The target was alanine acetyltransferase from Bacillaceae.

Target sequence: MFTHRIDSATYMKLLEPQDSDKLYQLIDSSREHLRQWLPWVDQNTTVEHSRQFIQHTLDQFASNNGFTAGIWYQGALAGVIGFHKIDWSNRSTSLGYWLGEEYTGLGLMQKAVSKSLDYAFLELRLNRVEIRSAIGNVRSRRIPEKLNFTHEGTIRQAEKLVYGYVNHNVYGMLLEEWEAKENSKTNDDETNG

Starting minibinder sequence: EVKALYGEPKLREFFNRFDLADSQEEVEEIEKEAKEYMKSQGYTEEDFEDFEFLANMIMFALR

Computed backbone of the complex, before any changes:
């Protein structure tokens, strides 16, 4: 099954129906933190809605159309990361993510995004991974900036939130750019062979 | 009471179409078709509200 260890305390694992209570509890405990950028949190989510969402994401994964994984930190569900959908004809996808409030500031999401890029480029053999982030969402923007995504532009009024329209920055990473990073790492190792 | 809407095959088709939609116009078209279908099958307005919530979660949970 899809499981990727990030470090000794942290791993990514596909959400499964048995995780429904933990997903609901994470959303519920983080609503004020999340609602600024994730308006769906206010639509009175129940555990059953979380279970049905997880079932959909498993069908998405089984159809080779992306994944939705939990980020597990010290045995607790800390956040969610995944692909929205995969455009196989253009070998492209977009990556989305969020952390519960008490798990921010631990460097978890940067590591999880990096592992997701490895999956996209090395296992799925995609050519491009995109991140879109509202201009004002500084926490979300730091991830592609720290991982050296290319800032490709701004889509004006890309999303309507409860307080009005927001612009989205578009960040892109290409397979050749990610491979160059891996070749630099591999060249350090290749001195033995 | 929240029904297991995702378990109904025709509604699953609508949820999958939301997931693949590329424009607000496509989303609105899917919503119209889904509402007409659900009304024809005797679903209540509360059922449609749950449907809309699940569709929104599917489309936007990773933004």
């Amino acid at each position: 099954m899809f499981t990727h260890r990030i470090d000794s305390a942290t791993y990514m694992k596909l959400l499964e129906p048995q995780d429904s209570d933990k997903l609901y509890q994470l959303i519920d405990s983080s609503r004020e933190h999340l609602r600024q950028w994730l308006p769906w949190v206010d639509q009175n989510t129940t555990v059953e809605h979380s279970r049905q969402f997880i079932q959909h994401t498993l069908d998405q994964f089984a159809s080779n159309n992306g994944f939705t994984a939990g980020i597990w930190y010290q045995g607790a569900l800390a956040g969610v990361i995944g692909f929205h959908k995969i455009d196989w004809s253009n070998r492209s996808t977009s990556l989305g993510y969020w952390l519960g409030e008490e798990y921010t500031g631990l460097g978890l999401m940067q590591k999880a995004v990096s592992k997701s890029l490895d999956y996209a480029f090395l296992e799925l053999r995609l050519n491009r991974v995109e991140i879109r982030s509202a201009i004002g969402n500084v926490r979300s923007r730091r991830i592609p900036e720290k991982l050296n995504f290319t800032h490709e532009g701004t889509i004006r009024q890309a999303e309507k939130l409860v307080y009005g329209y927001v612009n989205h920055n578009v960040y892109g990473m290409l397979l050749e750019e990610w491979e160059a990073k891996e070749n630099s790492k591999t060249n350090d190792d290749e001195t033995n062979g | 009471e929240v029904k297991a809407l995702y378990g109904e095959p025709k509604l699953r088709e609508f949820f999958n179409r939301f997931d693949l939609a590329d424009s607000q116009e496509e989303v609105e078209e899917i919503e119209k078709e889904a509402k007409e279908y659900m009304k024809s099958q005797g679903y209540t307005e509360e059922d449609f509200e749950d449907f809309e919530f699940l569709a929104n979660m599917i489309m936007f949970a990773l933004r």

All structures and binding effects described here were computed, and none were measured.

In round 1, introducing Y6->W into the binder decreased its predicted affinity. In its loop, Y6 had packed against target Q52, Q55, H56 and D59, with side-chain hydrogen bonds to H56 and D59. The tryptophan variant could not be placed reliably, perhaps because the larger ring fitted poorly and lacked the hydroxyl.

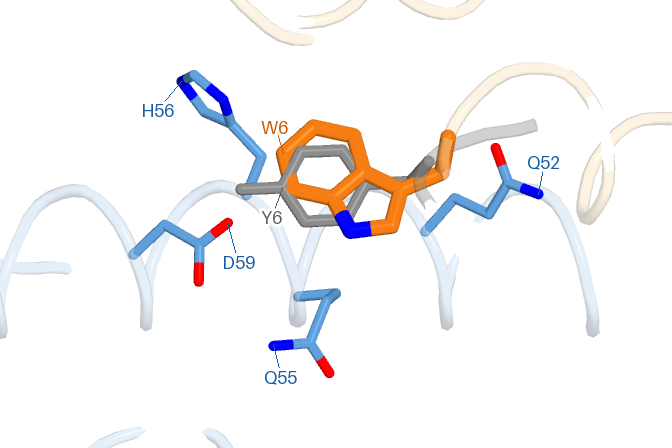
Y6->W beside target Q52, Q55, H56 and D59, with the old side chain gray, the new one orange and target residues blue. Here and below, any dashes link polar atoms that lie close in one sampled model; the text goes by what most predictions agree on, which may be fewer bonds.

In round 2, L62->I, in the binder's C-terminal loop, kept predicted affinity about level. Isoleucine lost leucine's contact with target I81 but still lay against V80, G82, H84 and G96 and kept the backbone hydrogen bond to Y97. The baseline was unchanged.

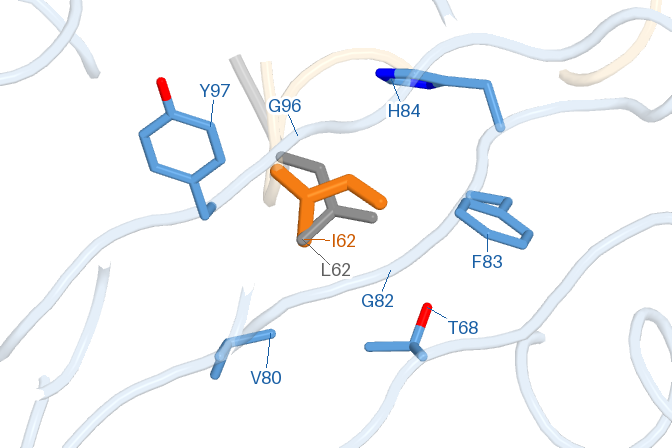
L62->I near target V80, G82, H84, G96 and Y97.

Round 3's smaller substitution, L62->V, left modelled binding much as it was. Valine packed only on target V80 and G96, but its backbone hydrogen-bonded to H84, G96 and Y97, possibly offsetting the reduced packing. L62 stayed.

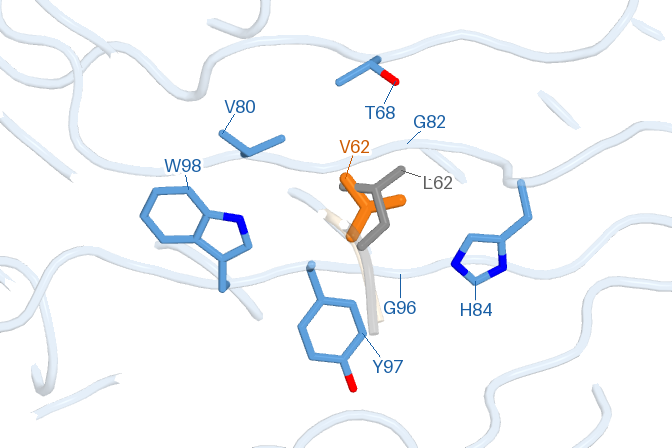
L62->V near target V80, H84, G96 and Y97.

Following G7->D in round 4, the complex showed improved predicted binding. The binder's loop glycine had made no lasting contact, whereas aspartate formed a salt bridge with target R51, apparently outweighing the nearby negative charge of target E48. Binder R12 also gained a salt bridge to target D59. This design became the baseline.

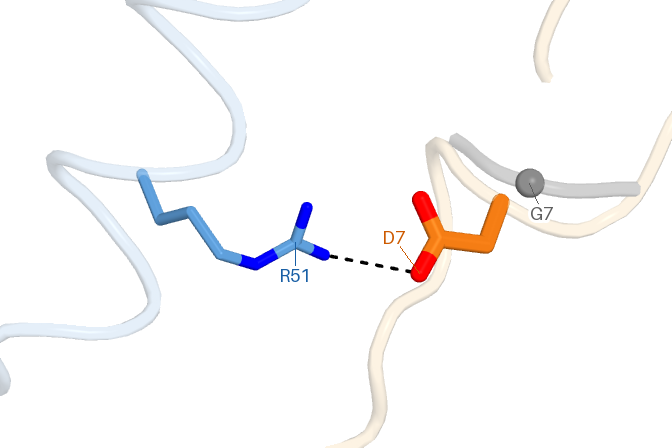
G7->D beside target R51.

In round 5, introducing Y6->Q/F15->N greatly decreased predicted affinity. The pair removed the binder's Y6 ring and a helix 1 phenylalanine that had only grazed target H56, and no dependable binding arrangement emerged. Losing Y6's contacts was a plausible cause, but the two effects could not be separated.

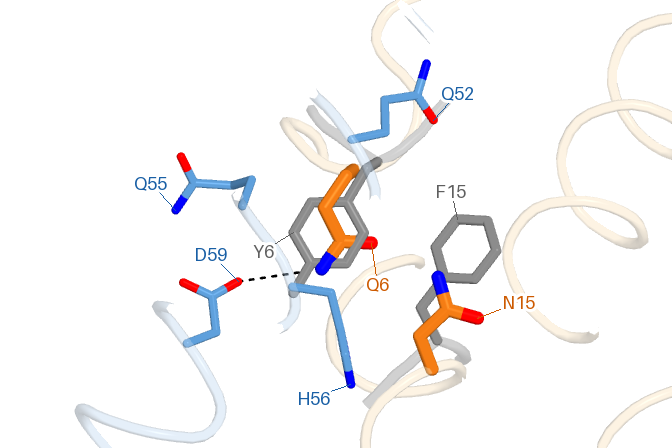
Y6->Q/F15->N near target Q52, Q55, H56 and D59.

In round 6, L62->S lowered the binder's expected affinity. Serine hydrogen-bonded to target H84 and, through its backbone, to G96 and Y97, but packed only on G96. Since isoleucine and valine had been tolerated, this site seemed to need some nonpolar bulk.

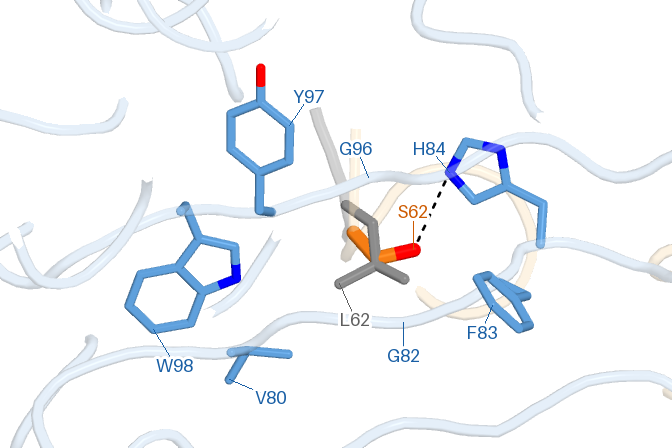
L62->S near target V80, G82, H84, G96 and Y97.

Round 7's helix 3 substitution, I58->T, weakened predicted binding. Isoleucine had rested against target H56, while the smaller, more polar threonine only brushed target F53. Binder F60 and A61 also lost their backbone hydrogen bonds to target W40 and W98, suggesting that I58 helped seat the end of the helix.

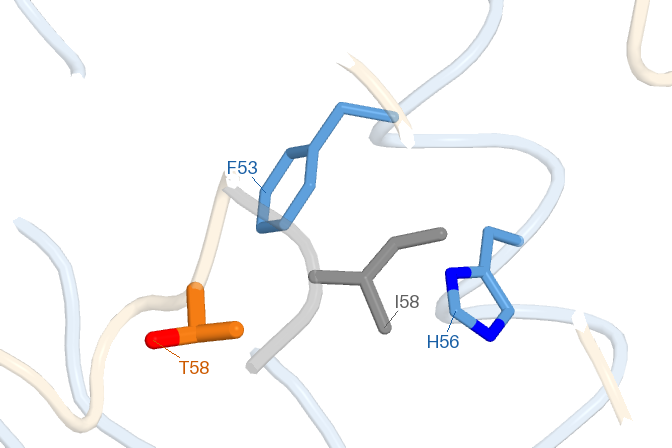
I58->T near target F53 and H56.

Following A4->Q in round 8, modelled binding was essentially unchanged. The binder's loop alanine had lain at the fringe of target E48, R51 and Q52. Glutamine packed on E48, while binder R63 lost contact with target L38. The substitution was not kept.

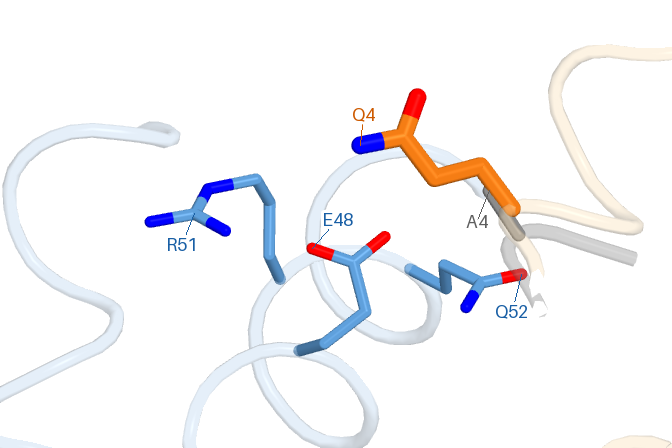
A4->Q near target E48, R51 and Q52.

In round 9, introducing A61->F into the binder greatly increased its predicted affinity. Alanine, just past helix 3, had packed on target W40 and F53 and made a backbone hydrogen bond to W98. Phenylalanine kept these and added packing on L23, V80 and W98, probably filling a hydrophobic pocket that a methyl group had left largely empty. It joined D7 in the baseline.

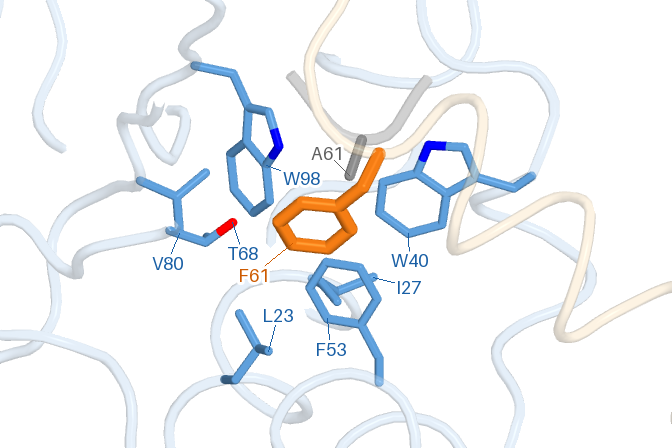
A61->F among target L23, W40, F53, V80 and W98.

In round 10, Y6->L lowered the binder's computed affinity. Leucine kept the backbone hydrogen bond to target Q52 and packed on Q52 and H56, but lost Q55 and D59 and could not make tyrosine's side-chain hydrogen bonds. With the earlier variants, this suggested that the polar site suited tyrosine's particular combination of ring and hydroxyl.

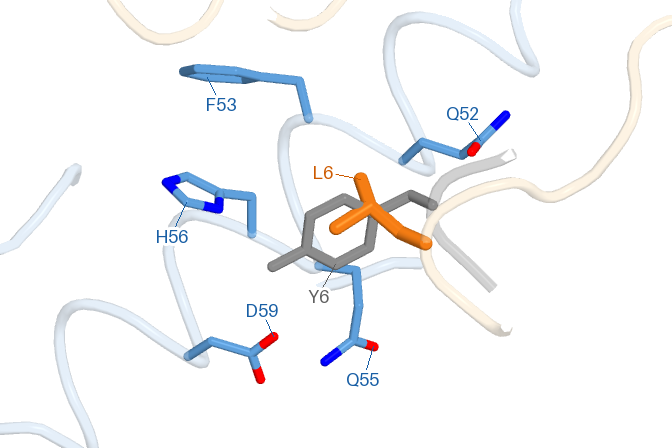
Y6->L beside target Q52, Q55, H56 and D59.

Round 11's paired substitution, F60->N/L62->I, strengthened predicted binding. At the end of binder helix 3, asparagine kept phenylalanine's backbone hydrogen bond to target W40. I62 traded packing on target V80 and I81 for H84 and Y97, and neighboring binder F61 reached target I27. L62->I alone had been neutral on an earlier baseline, but F60->N was never tried alone, so the gain could be credited only to the pair. Both entered the baseline.

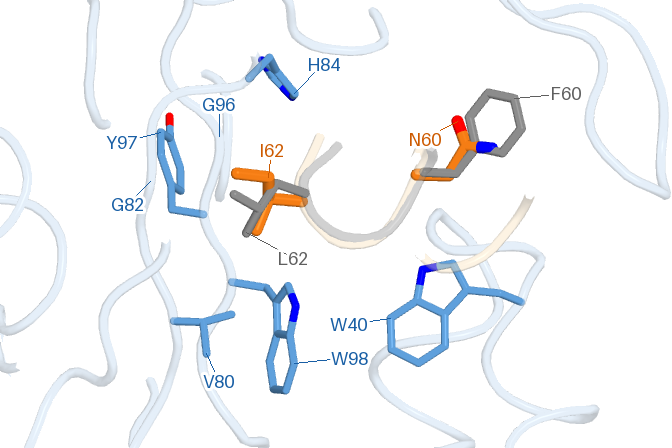
F60->N/L62->I near target W40, V80, G82, H84, G96 and Y97.

Following F53->Y in binder helix 3 in round 12, the complex showed impaired predicted binding. Tyrosine retained the packing on target W40, Q43, N44 and H49 and added hydrogen bonds to N44. However, binder F61 lost target I27, and binder A21 lost its backbone hydrogen bond to target K85. Accommodating the hydroxyl may have shifted the binder at a net cost.

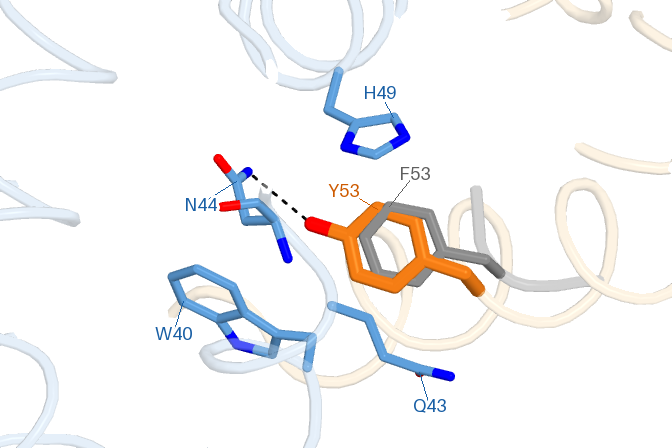
Binder F53->Y beside target W40, Q43, N44 and H49.

In round 13, introducing L5->F into the binder's N-terminal loop decreased its expected affinity. Both residues engaged target Q52 through a backbone hydrogen bond, and the ring added no packing. Binder N16 lost a hydrogen bond to target D59, but binder L20 gained contacts with target K85, so the contacts offered no clear explanation.

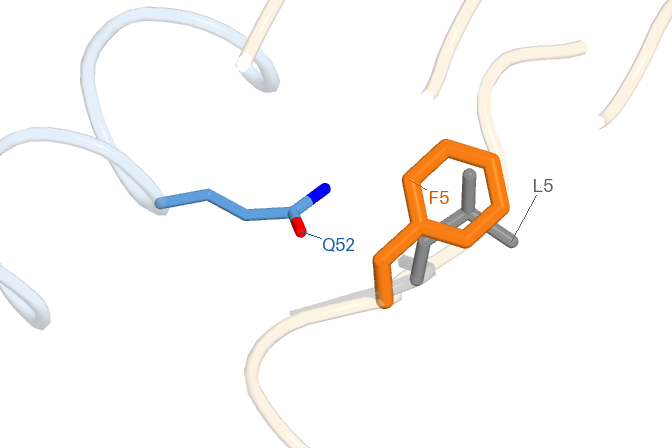
L5->F beside target Q52.

In round 14, Q24->E/N56->Y kept the binder's predicted affinity about the same. Position 24, in helix 2, made no persistent target contact with either side chain. In helix 3, tyrosine packed on target W40, which asparagine had only skimmed. The pair brought no evident benefit and was dropped.

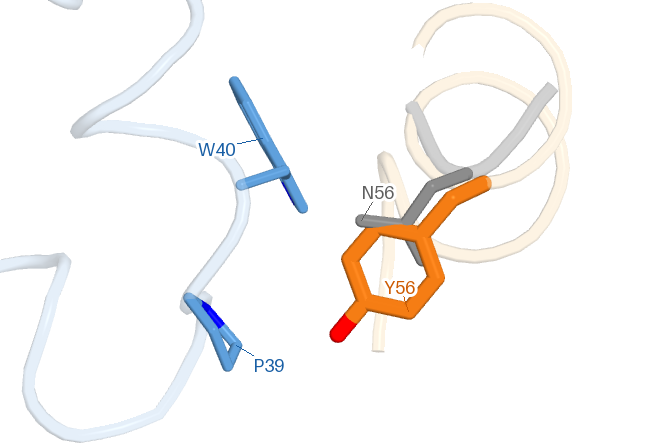
N56->Y near target P39 and W40.

Round 15's shortening of a helix 3 side chain, I58->V, greatly weakened modelled binding. Valine still packed on target H56, so the contacts did not explain the size of the loss. Both valine and threonine lack isoleucine's terminal methyl group, which may have mattered for a close fit or for the binder's own packing.

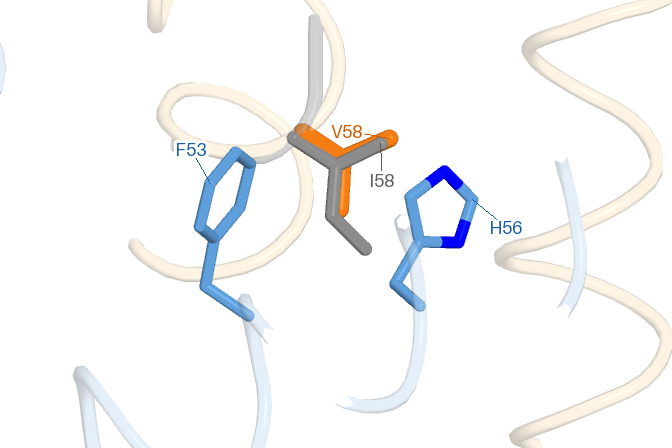
I58->V near target F53 and H56.

Following N60->V in round 16, predicted binding was impaired. Valine kept the backbone hydrogen bond to target W40 and added packing on P39, while binder V2 lost contact with target H49. Asparagine may have suited the helix end better than a hydrophobic residue, though the contacts did not establish this.

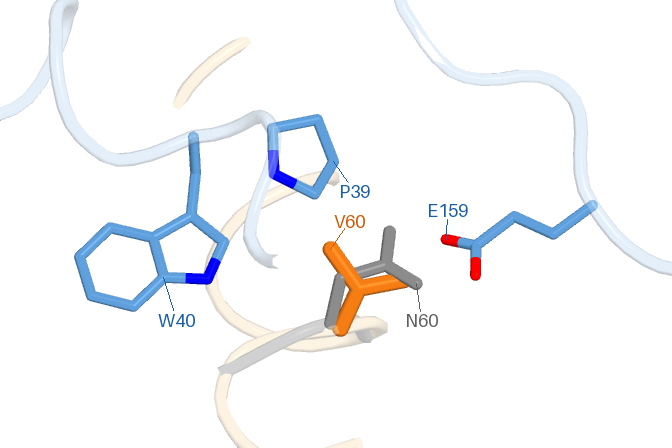
N60->V near target P39, W40 and E159.

In round 17, introducing L5->A into the binder decreased its predicted affinity. Alanine kept the backbone hydrogen bond to target Q52, but binder K3 lost its own, and binder V2 and N16 lost contacts with target H49 and H56, respectively. As phenylalanine had also done worse, leucine's size may have helped hold this loop in shape.

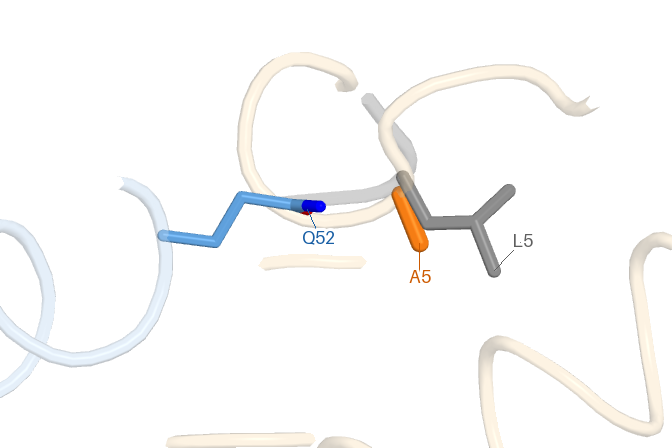
L5->A beside target Q52.

The best design was the round 11 baseline, carrying G7->D/F60->N/A61->F/L62->I. It was predicted to bind far better than the starting design, with a confidently modelled interface.

Final sequence: EVKALYDEPKLREFFNRFDLADSQEEVEEIEKEAKEYMKSQGYTEEDFEDFEFLANMIMNFIR

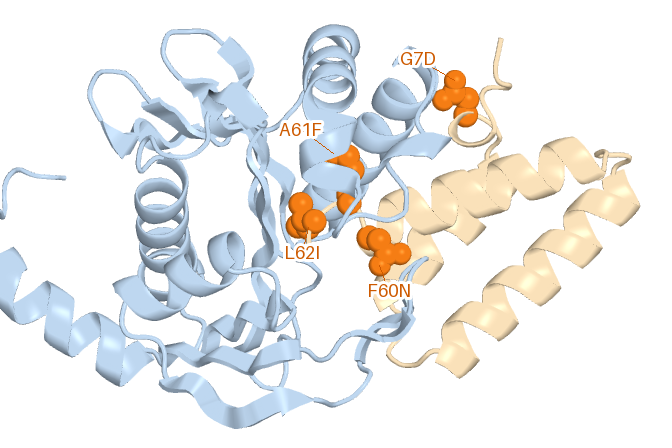
The final complex, with the target pale blue, the binder pale orange and side chains that differ from the start as orange spheres.

Overall, the predictions favored a large aromatic side chain at binder position 61, filling the pocket of target L23, I27, W40, F53, V80 and W98. Next to it, they favored an aliphatic residue at 62 against the target strands around G82, H84 and G96, with isoleucine best supported alongside asparagine at 60. In helix 3, they preferred phenylalanine at 53, against target W40 and H49, and isoleucine at 58, against target H56. In the N-terminal loop, they favored leucine at 5, tyrosine at 6 to hydrogen-bond with target H56 and D59, and aspartate at 7 to pair with target R51.

The predictions argued against replacing binder Y6, shortening I58, resizing L5, or placing tyrosine at 53, valine at 60 or serine at 62. Added contacts at binder positions 4 and 56 brought no clear predicted gain, and at 53 and 60 a new hydrogen bond or packing contact came with weaker predicted binding, so each needed to be judged with the rest of the interface.